# Designing a minibinder for ribosomal protein uL24

The target is large ribosomal subunit protein uL24 from a Chloroflexota bacterium.

Target sequence: MSNKMKLNDNVWVIAGKDIGKKGQIISIDLNKNKALVSGVNIIKRHQAPRSQSDPGGIIEKEAFIHCSNLKVICPSCDSPTRVGFRLLNDGKRARYCKIQKCNEVID

Starting binder sequence: GGEEEEPMTEADREEFDREMRDAVDRLLDIKERNPEKAKEIINGFREAAELAGKAPDNKAIMRRHLRRMMRLVEEVQ

Here is the predicted structure of the unmutated complex.
Amino acid sequence: MSNKMKLNDNVWVIAGKDIGKKGQIISIDLNKNKALVSGVNIIKRHQAPRSQSDPGGIIEKEAFIHCSNLKVICPSCDSPTRVGFRLLNDGKRARYCKIQKCNEVID
Amino acid sequence: GGEEEEPMTEADREEFDREMRDAVDRLLDIKERNPEKAKEIINGFREAAELAGKAPDNKAIMRRHLRRMMRLVEEVQ
Repeated sequence: MSNKMKLNDNVWVIAGKDIGKKGQIISIDLNKNKALVSGVNIIKRHQAPRSQSDPGGIIEKEAFIHCSNLKVICPSCDSPTRVGFRLLNDGKRARYCKIQKCNEVID
Repeated sequence: GGEEEEPMTEADREEFDREMRDAVDRLLDIKERNPEKAKEIINGFREAAELAGKAPDNKAIMRRHLRRMMRLVEEVQ
């Protein structure tokens, strides 16, 4: 039930057509395990003309990418990492960087 | 060969995704065991991934850079 990714995480794309890109998570759909990542998976779509003064055109926006295609970038290491979970002394759960030398809380 | 570029198929994409995931897993294993060695290879590893991403529908280019990524992590053992 725990999710390794949260809003505003920096992530590295490791699969799909955007492989190798980096971006920040701007939206997460937990039920479908997909996210919008800034600057990643940009699609073009036609905005239909609405009036004579608004002829429409092609706009670009992010489309969802499956979270399995992403790896969290640890802000302390500034590199991709595996995410673990642990309870803090106050009982709240926190994500941490599983790199032994880093072992920093990501949240 | 190499006279014609075969189209990127869904099966090809899945194979490259598996190879990329394997290379990343190996990099992360190195970072956990020997972070100094990981620092030595991370820039080349990241560069290769970025170059593959610039030609995502080109099988030859994608395969070339993914092989470089795998070679980098195999040099560490």

Every structure and binding outcome here comes from computation, not experiment.

## The charged rim of the interface

Step 1 makes three replacements in the binder: Glu32 to Lys, Glu36 to Gln and Pro56 to Leu. The glutamates form salt bridges with the target's Arg82 and Lys101, respectively, and the proline rests against its Lys17. The set is predicted to strongly disfavor complex formation and is dropped. The variant cannot be placed reliably on the target. Removing negative charge from opposite basic residues is a plausible cause, although the three effects cannot be separated.

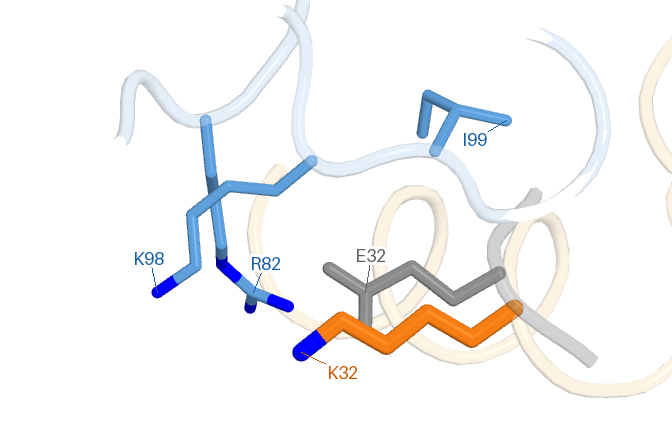
Glu32 to Lys, overlaid on the earlier pose near target Arg82, Lys98 and Ile99, with the old side chain gray, the new one orange and target residues blue. Dashes in these pictures mark polar contacts in a single prediction; a bond that most other predictions lack is treated as absent in the text.

Step 2 changes Lys39 to Glu and Arg46 to Met, both in helix 2. Lys39 has no stable partner, while Arg46 lies near the like charge of the target's Lys22. Predicted binding goes up sharply, making this the best design so far. Glu39 forms a salt bridge with target Lys101, and Met46 packs against target Trp12 and Pro80. The pair probably works by adding a complementary charge and trading repulsion for hydrophobic contact.

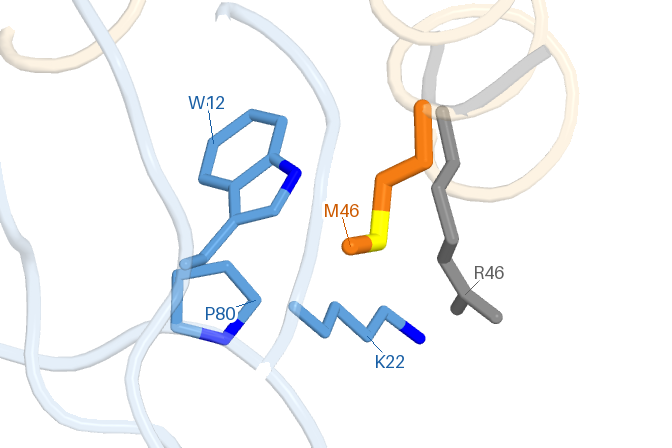
Arg46 to Met, with target Trp12, Lys22 and Pro80.

## Along the binder's first helix

Step 3 combines Met20 to Ile, Val24 to Leu and Ala52 to Val. On the target, Met20 contacts Trp12, Ile14 and Ile19, Val24 contacts Trp12, Ile14 and Lys71, and Ala52 grazes Ile19. These replacements reduce predicted affinity and are not kept. Leu24 retains the same partners and Val52 packs against target Ile19, but Ile20 reaches only Ile19. A shorter, branched side chain may cover this hydrophobic patch less well than flexible methionine.

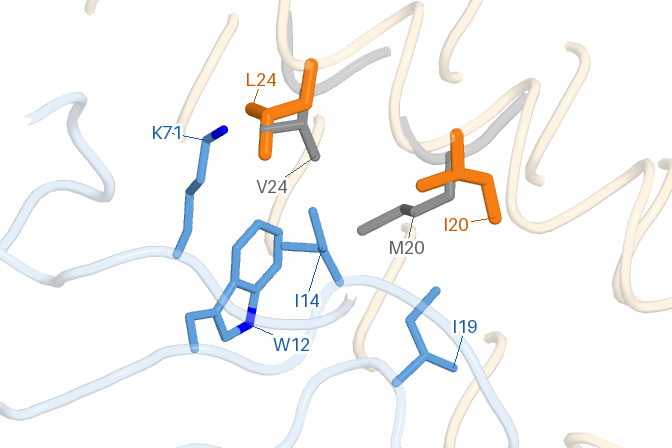
Val24 to Leu and Met20 to Ile, with target Trp12, Ile14, Ile19 and Lys71.

Step 4 changes Lys31 to Arg. The lysine hydrogen-bonds to the target's Ser79 and Pro80 backbone, and lies against its Ile99. This likely leaves complex formation about unaffected, so lysine stays. Arginine keeps the Pro80 and Ile99 contacts but loses the bond to Ser79, which suggests that this bond contributes little.

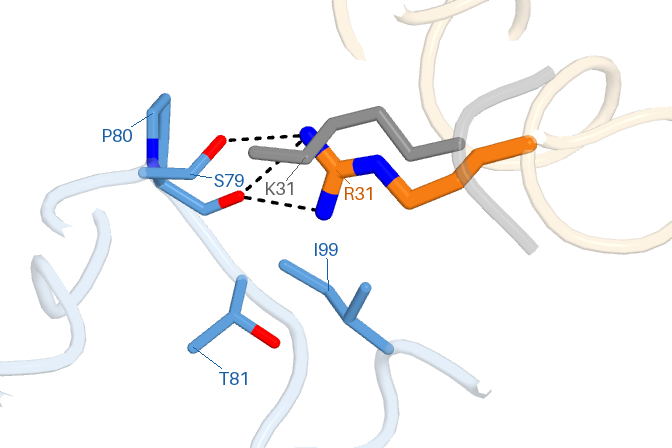
Lys31 to Arg, with target Ser79, Pro80, Thr81 and Ile99.

Step 5 changes the same Lys31, with its contacts to target Ser79, Pro80 and Ile99, to Met. Computed binding goes up, and this becomes the best design so far. Methionine gives up the hydrogen bonds but still packs against Ile99, and binder Glu32 now touches target Lys98. Shedding a positive charge beside a basic stretch of the target may be worth more than those bonds, which would also explain why arginine offers no gain.

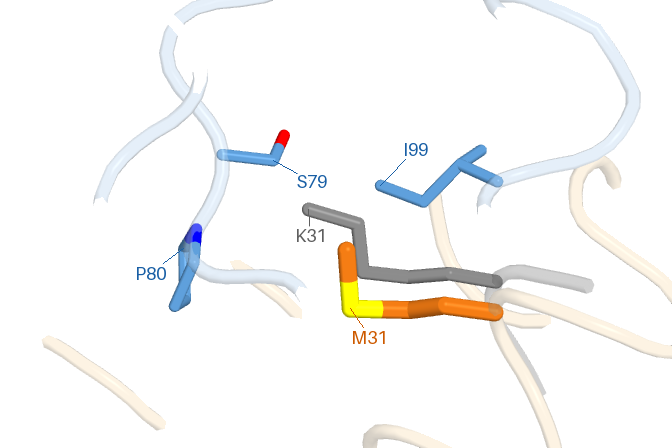
Lys31 to Met, with target Ser79, Pro80 and Ile99.

## The loops and the edges of the interface

Step 6 changes Glu4 to Pro in the binder's N-terminal loop, which has no lasting contact with the target there. The replacement is essentially neutral for predicted affinity and is not adopted. Proline makes no contact either, so the position is probably too remote to matter.

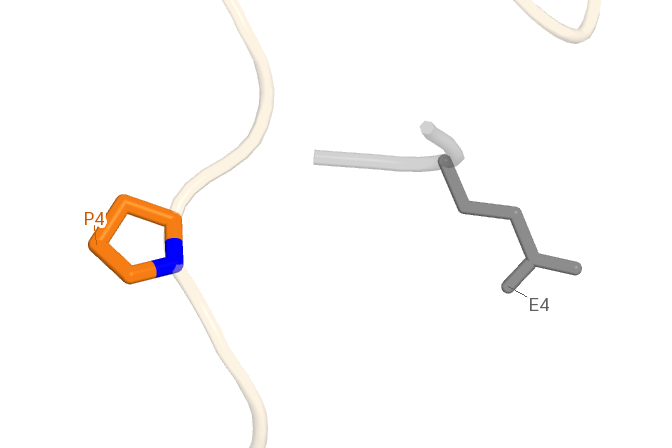
Glu4 to Pro, with the old binder overlaid on the new pose and no target residue close enough to draw.

Step 7 brings together Ile30 to Val, Ile41 to Val and Pro56 to Ser. Neither isoleucine engages the target, while Pro56 leans on its Lys17. The combination is expected to favor complex formation and becomes the best design so far. None of the new residues makes a stable target contact, and binder Asp57 loses a salt bridge to target Lys17. The contacts therefore do not explain the gain.

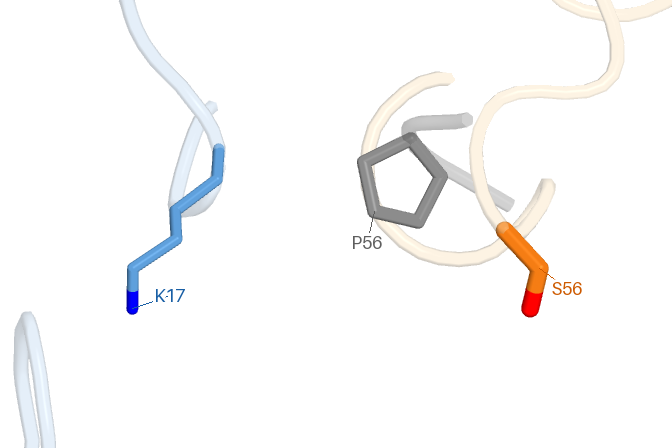
Pro56 to Ser, with target Lys17.

Step 8 changes Glu39 to Lys and Ala52 to Phe. Glu39 pairs with the target's Lys101, and Ala52 just brushes its Ile19. Modelled binding goes down sharply, and both are discarded. Lys39 finds no partner. Phe52 packs against target Ile19, but binder Phe16 loses that contact and binder Met20 loses target Ile14. The charge reversal, crowding by the new ring, or both could be responsible.

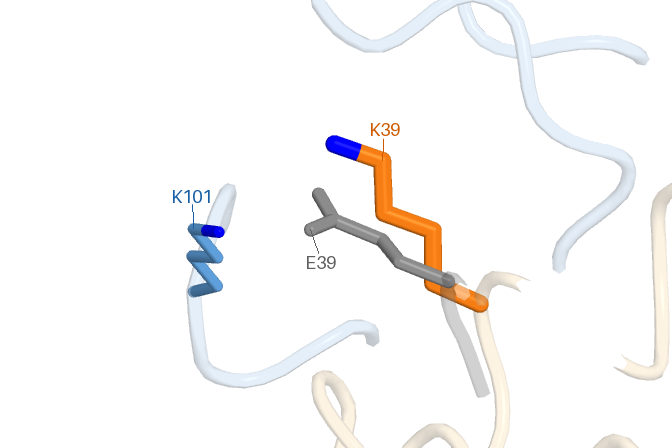
Glu39 to Lys, with target Lys101.

Step 9 changes Glu14, a helix 1 residue with no regular target partner, to Ala. Predicted affinity hardly moves, and glutamate stays. Alanine also remains clear of the target, suggesting that this negative charge does little without a partner.

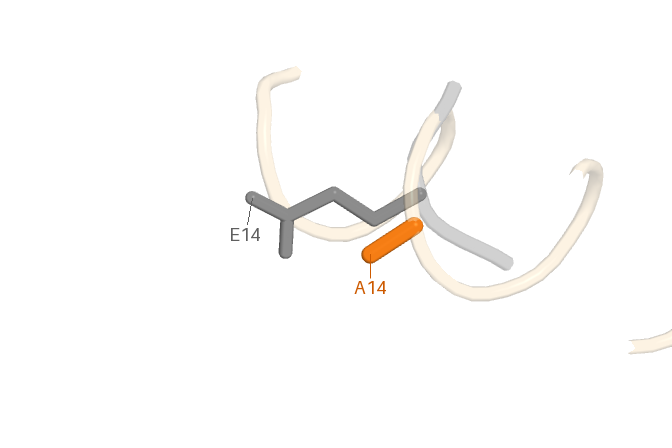
Glu14 to Ala, with no target residue close enough to draw.

Step 10 changes Asp29, which forms a salt bridge with the target's Arg82, to Ser. Complex formation is likely almost unaffected, and aspartate is retained. Serine hydrogen-bonds to the same arginine, and binder Leu28 gains contact with target Thr81. The charge may be dispensable because binder Asp25 and Glu32 also pair with Arg82.

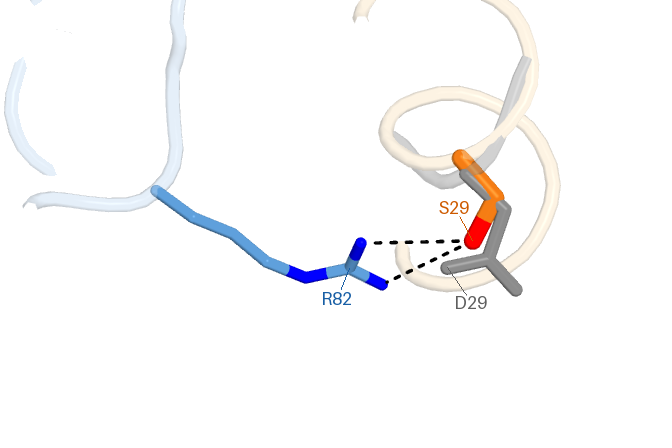
Asp29 to Ser, with target Arg82.

## Around the target's Gly16 and Ile19

Step 11 changes Asp17 to Asn and Met20 to Phe. Asp17 lies against the target's Ala15 and hydrogen-bonds to its Gly16 backbone, while Met20 covers its Ile14 and Ile19. Predicted binding goes down, so neither is kept. Asn17 only skims target Gly16 and Ile19. Phe20 keeps both isoleucine contacts, but binder Val24 loses target Lys71. The lost hydrogen bond may matter, as may a rigid ring shifting the helix.

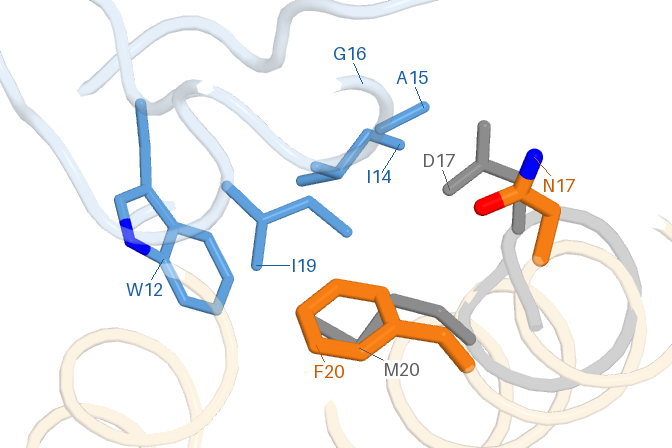
Met20 to Phe and Asp17 to Asn, with target Trp12, Ile14, Ala15, Gly16 and Ile19.

Step 12 combines Asp17 to Met, Phe45 to Tyr and Ala49 to Ser. Asp17 holds the target's Ala15 and Gly16, Phe45 packs against its Trp12, and Ala49 lightly touches its Trp12, Ile19 and Gly20. The set greatly reduces computed affinity and is dropped. No dependable bound arrangement emerges. Methionine cannot replace aspartate's hydrogen bond, and hydroxyl groups may be costly to bury near Trp12, so several causes are possible.

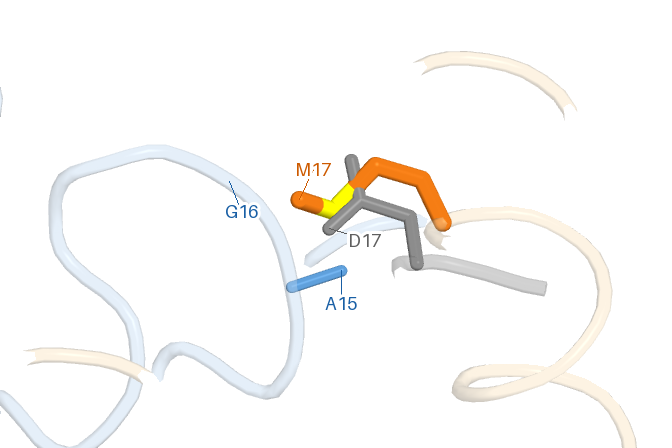
Asp17 to Met, with target Ala15 and Gly16.

Step 13 changes Glu50, in glancing contact with the target's Ile19 and Gly20, to Gln. This likely has no real effect on complex formation and is not carried forward. Glutamine grazes only Gly20, and binder Met20 loses target Ile14. With no salt bridge at stake, the charge at position 50 appears unimportant.

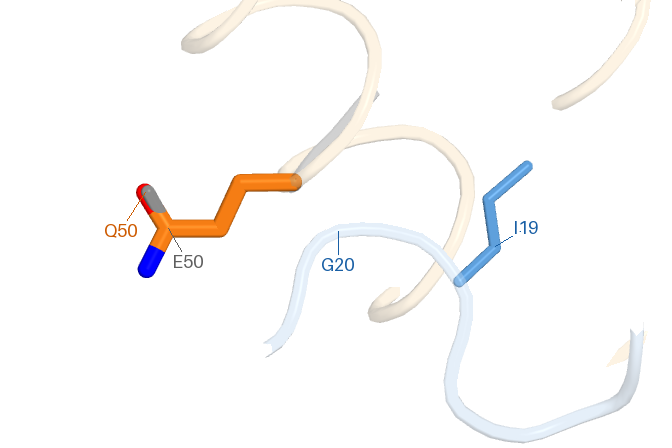
Glu50 to Gln, with target Ile19 and Gly20.

Step 14 changes Asp17 to Glu, Val24 to Ile and Arg33 to Asp. On the target, Asp17 engages Ala15 and Gly16, Val24 sits against Trp12, Ile14 and Lys71, and Arg33 brushes Gln100. Predicted binding falls steeply, and the set is discarded. Glu17 and Asp33 keep the old contacts, but Ile24 loses target Lys71, while binder Phe16 and Met20 lose target Ile19 and Ile14, respectively. Longer side chains at 17 and 24 may disturb the seating of helix 1.

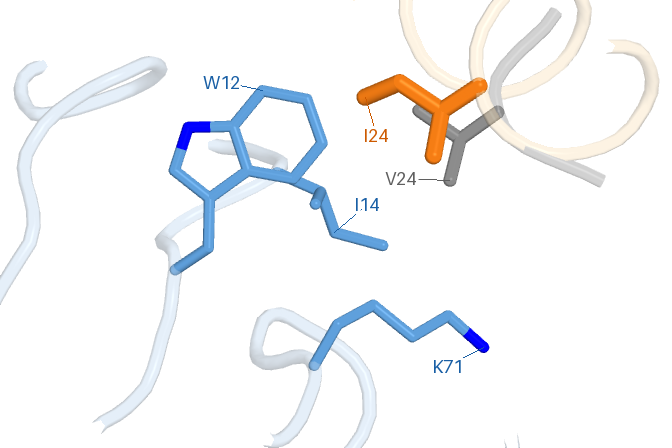
Val24 to Ile, with target Trp12, Ile14 and Lys71.

## Around the target's Arg82 and Ile99

Step 15 changes Met31 to Gly and Pro35 to Ile. These residues pack against the target's Ile99 and Lys101, respectively. The pair is roughly neutral for predicted affinity and is not adopted. Gly31 forms a backbone-to-backbone hydrogen bond with target Gln100, and Ile35 makes a backbone hydrogen bond with target Lys101. These bonds, with extra packing by binder Leu27 and Leu28, may offset the loss of the methionine contact and binder Glu39's salt bridge.

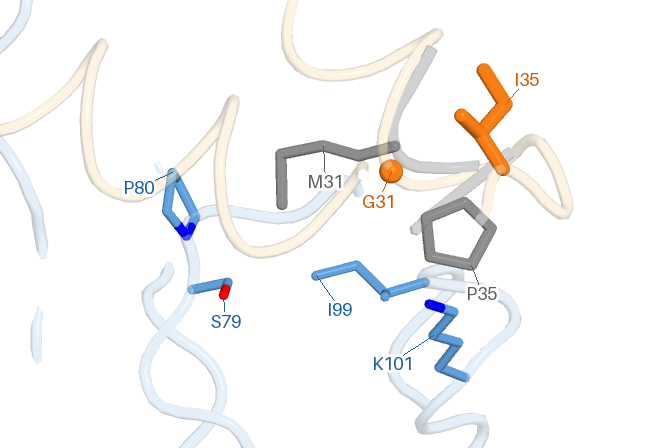
Met31 to Gly and Pro35 to Ile, with target Ser79, Pro80, Ile99 and Lys101.

Step 16 changes Arg21 to Gln and Met31 to Trp. Arg21 hydrogen-bonds to the target's Asn69, and Met31 rests on its Ile99. The pair is predicted to strongly disfavor complex formation and is dropped. Gln21 only skims Asn69 and nearby target residues, while Trp31 packs against target Ser79 and Ile99. The missing hydrogen bond or the bulk of tryptophan could account for the decline.

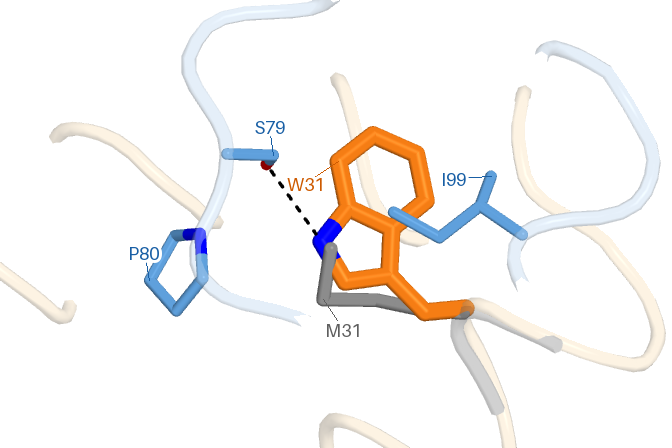
Met31 to Trp, with target Ser79, Pro80 and Ile99.

Step 17 changes Asp29 to Pro and Pro35 to Leu. Asp29 pairs with the target's Arg82, and Pro35 contacts its Lys101. Computed binding goes far down, and neither is kept. Pro29 merely packs against Arg82, Leu35 grazes target Ile99 and Lys101, and binder Asp25 loses its bonds to Arg82. Since serine is tolerated at 29, lost charge alone is an unlikely explanation. Proline lacks a backbone NH and may distort helix 1.

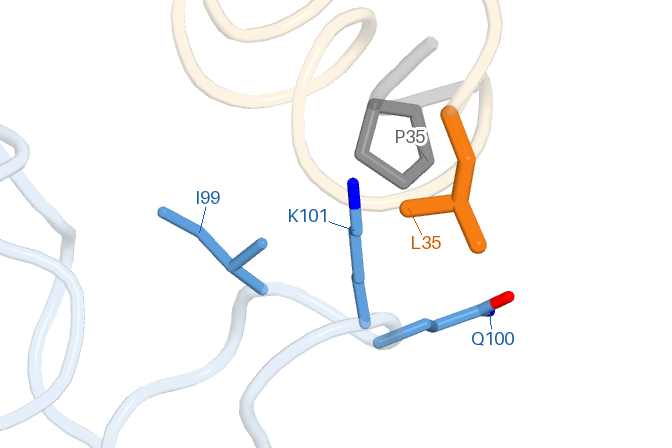
Pro35 to Leu, with target Ile99, Gln100 and Lys101.

Step 18 pairs Met20 to Phe with Asp25 to Leu. Met20 contacts the target's Ile14 and Ile19, and Asp25 makes a salt bridge and a backbone hydrogen bond with its Arg82. The replacements reduce expected affinity and are discarded. Leu25 keeps only the backbone bond. Phe20 retains its partners, but binder Val24 loses target Lys71, as in step 11. That repetition suggests the ring alters the fit, though the lost salt bridge may also contribute.

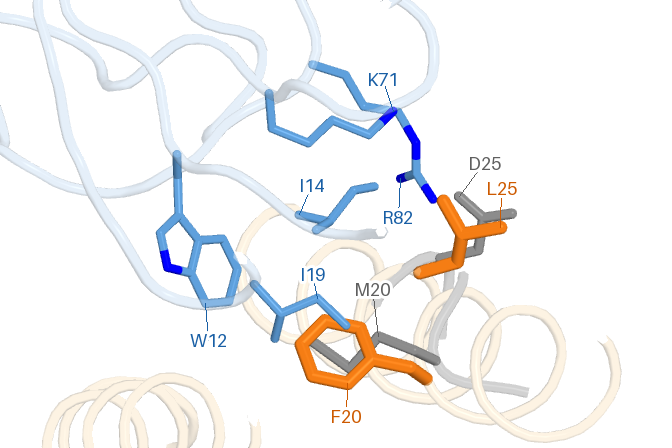
Met20 to Phe and Asp25 to Leu, with target Trp12, Ile14, Ile19, Lys71 and Arg82.

Step 19 changes Leu28 to Phe and Gly53 to Tyr. Leu28 lies against the target's Lys71 and Arg82, while Gly53 is at the fringe of its Lys17 and Ile19. This likely disfavors complex formation and is not kept. Phe28 adds contacts with target Pro80 and Thr81. Tyr53 packs against target Ala15, Gly16 and Ile19 and hydrogen-bonds to the Gly16 backbone. However, binder Asp17 loses Ala15 and Gly16, and binder Phe16 loses Ile19, so tyrosine seems to displace existing contacts.

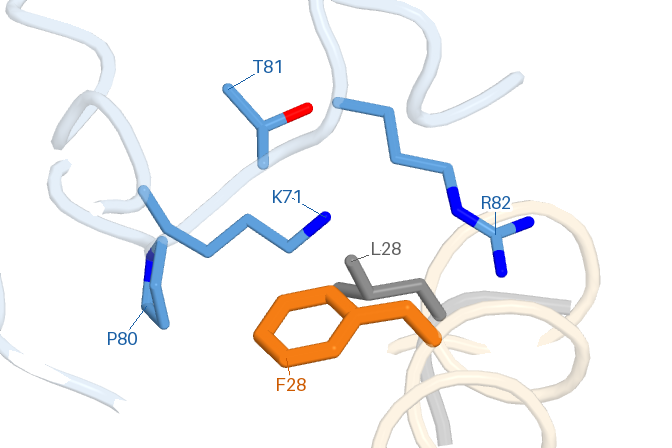
Leu28 to Phe, with target Lys71, Pro80, Thr81 and Arg82.

## The whole interface

The best design overall comes from step 7 and carries Ile30 to Val, Lys31 to Met, Lys39 to Glu, Ile41 to Val, Arg46 to Met and Pro56 to Ser. It is predicted to bind far better than the starting design, with a confidently modelled interface.

Final binder sequence: GGEEEEPMTEADREEFDREMRDAVDRLLDVMERNPEKAEEVINGFMEAAELAGKASDNKAIMRRHLRRMMRLVEEVQ

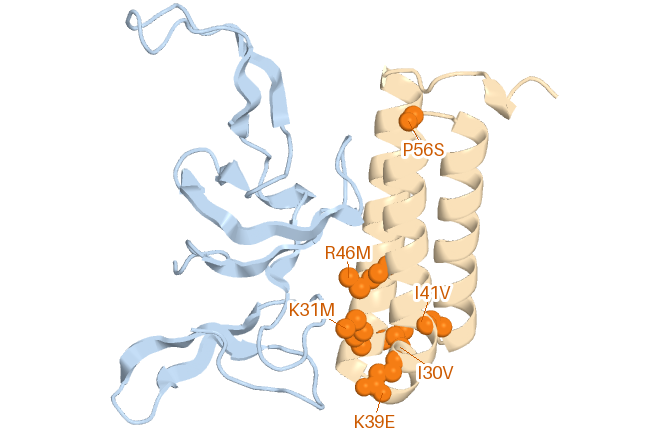
The final complex, with the target pale blue, the binder pale orange and side chains that differ from the start as orange spheres.

The predictions favor a close hydrophobic fit over the target's Trp12, Ile14, Ile19 and Pro80, supplied by binder Phe16, Met20, Val24, Ile42, Phe45 and Met46. Binder Leu28 covers target Lys71 and Arg82, and uncharged Met31 suits target Ile99 better than lysine or arginine.

Around this core, they favor acidic binder residues facing basic target ones: Asp25 and Glu32 at Arg82, and Glu39 at Lys101. They also favor keeping binder Asp17 and Arg21, which hydrogen-bond to the target's Gly16 backbone and Asn69. Binder positions 4, 14 and 50 tolerate the replacements tried, and 29 accepts serine.

The predictions argue against positive charge at binder positions 31, 32, 39 and 46, proline within helix 1, and added bulk at 20, 24, 28, 52 and 53. Most of these warnings come from combined replacements, so they apply more firmly to the combinations than to any single residue.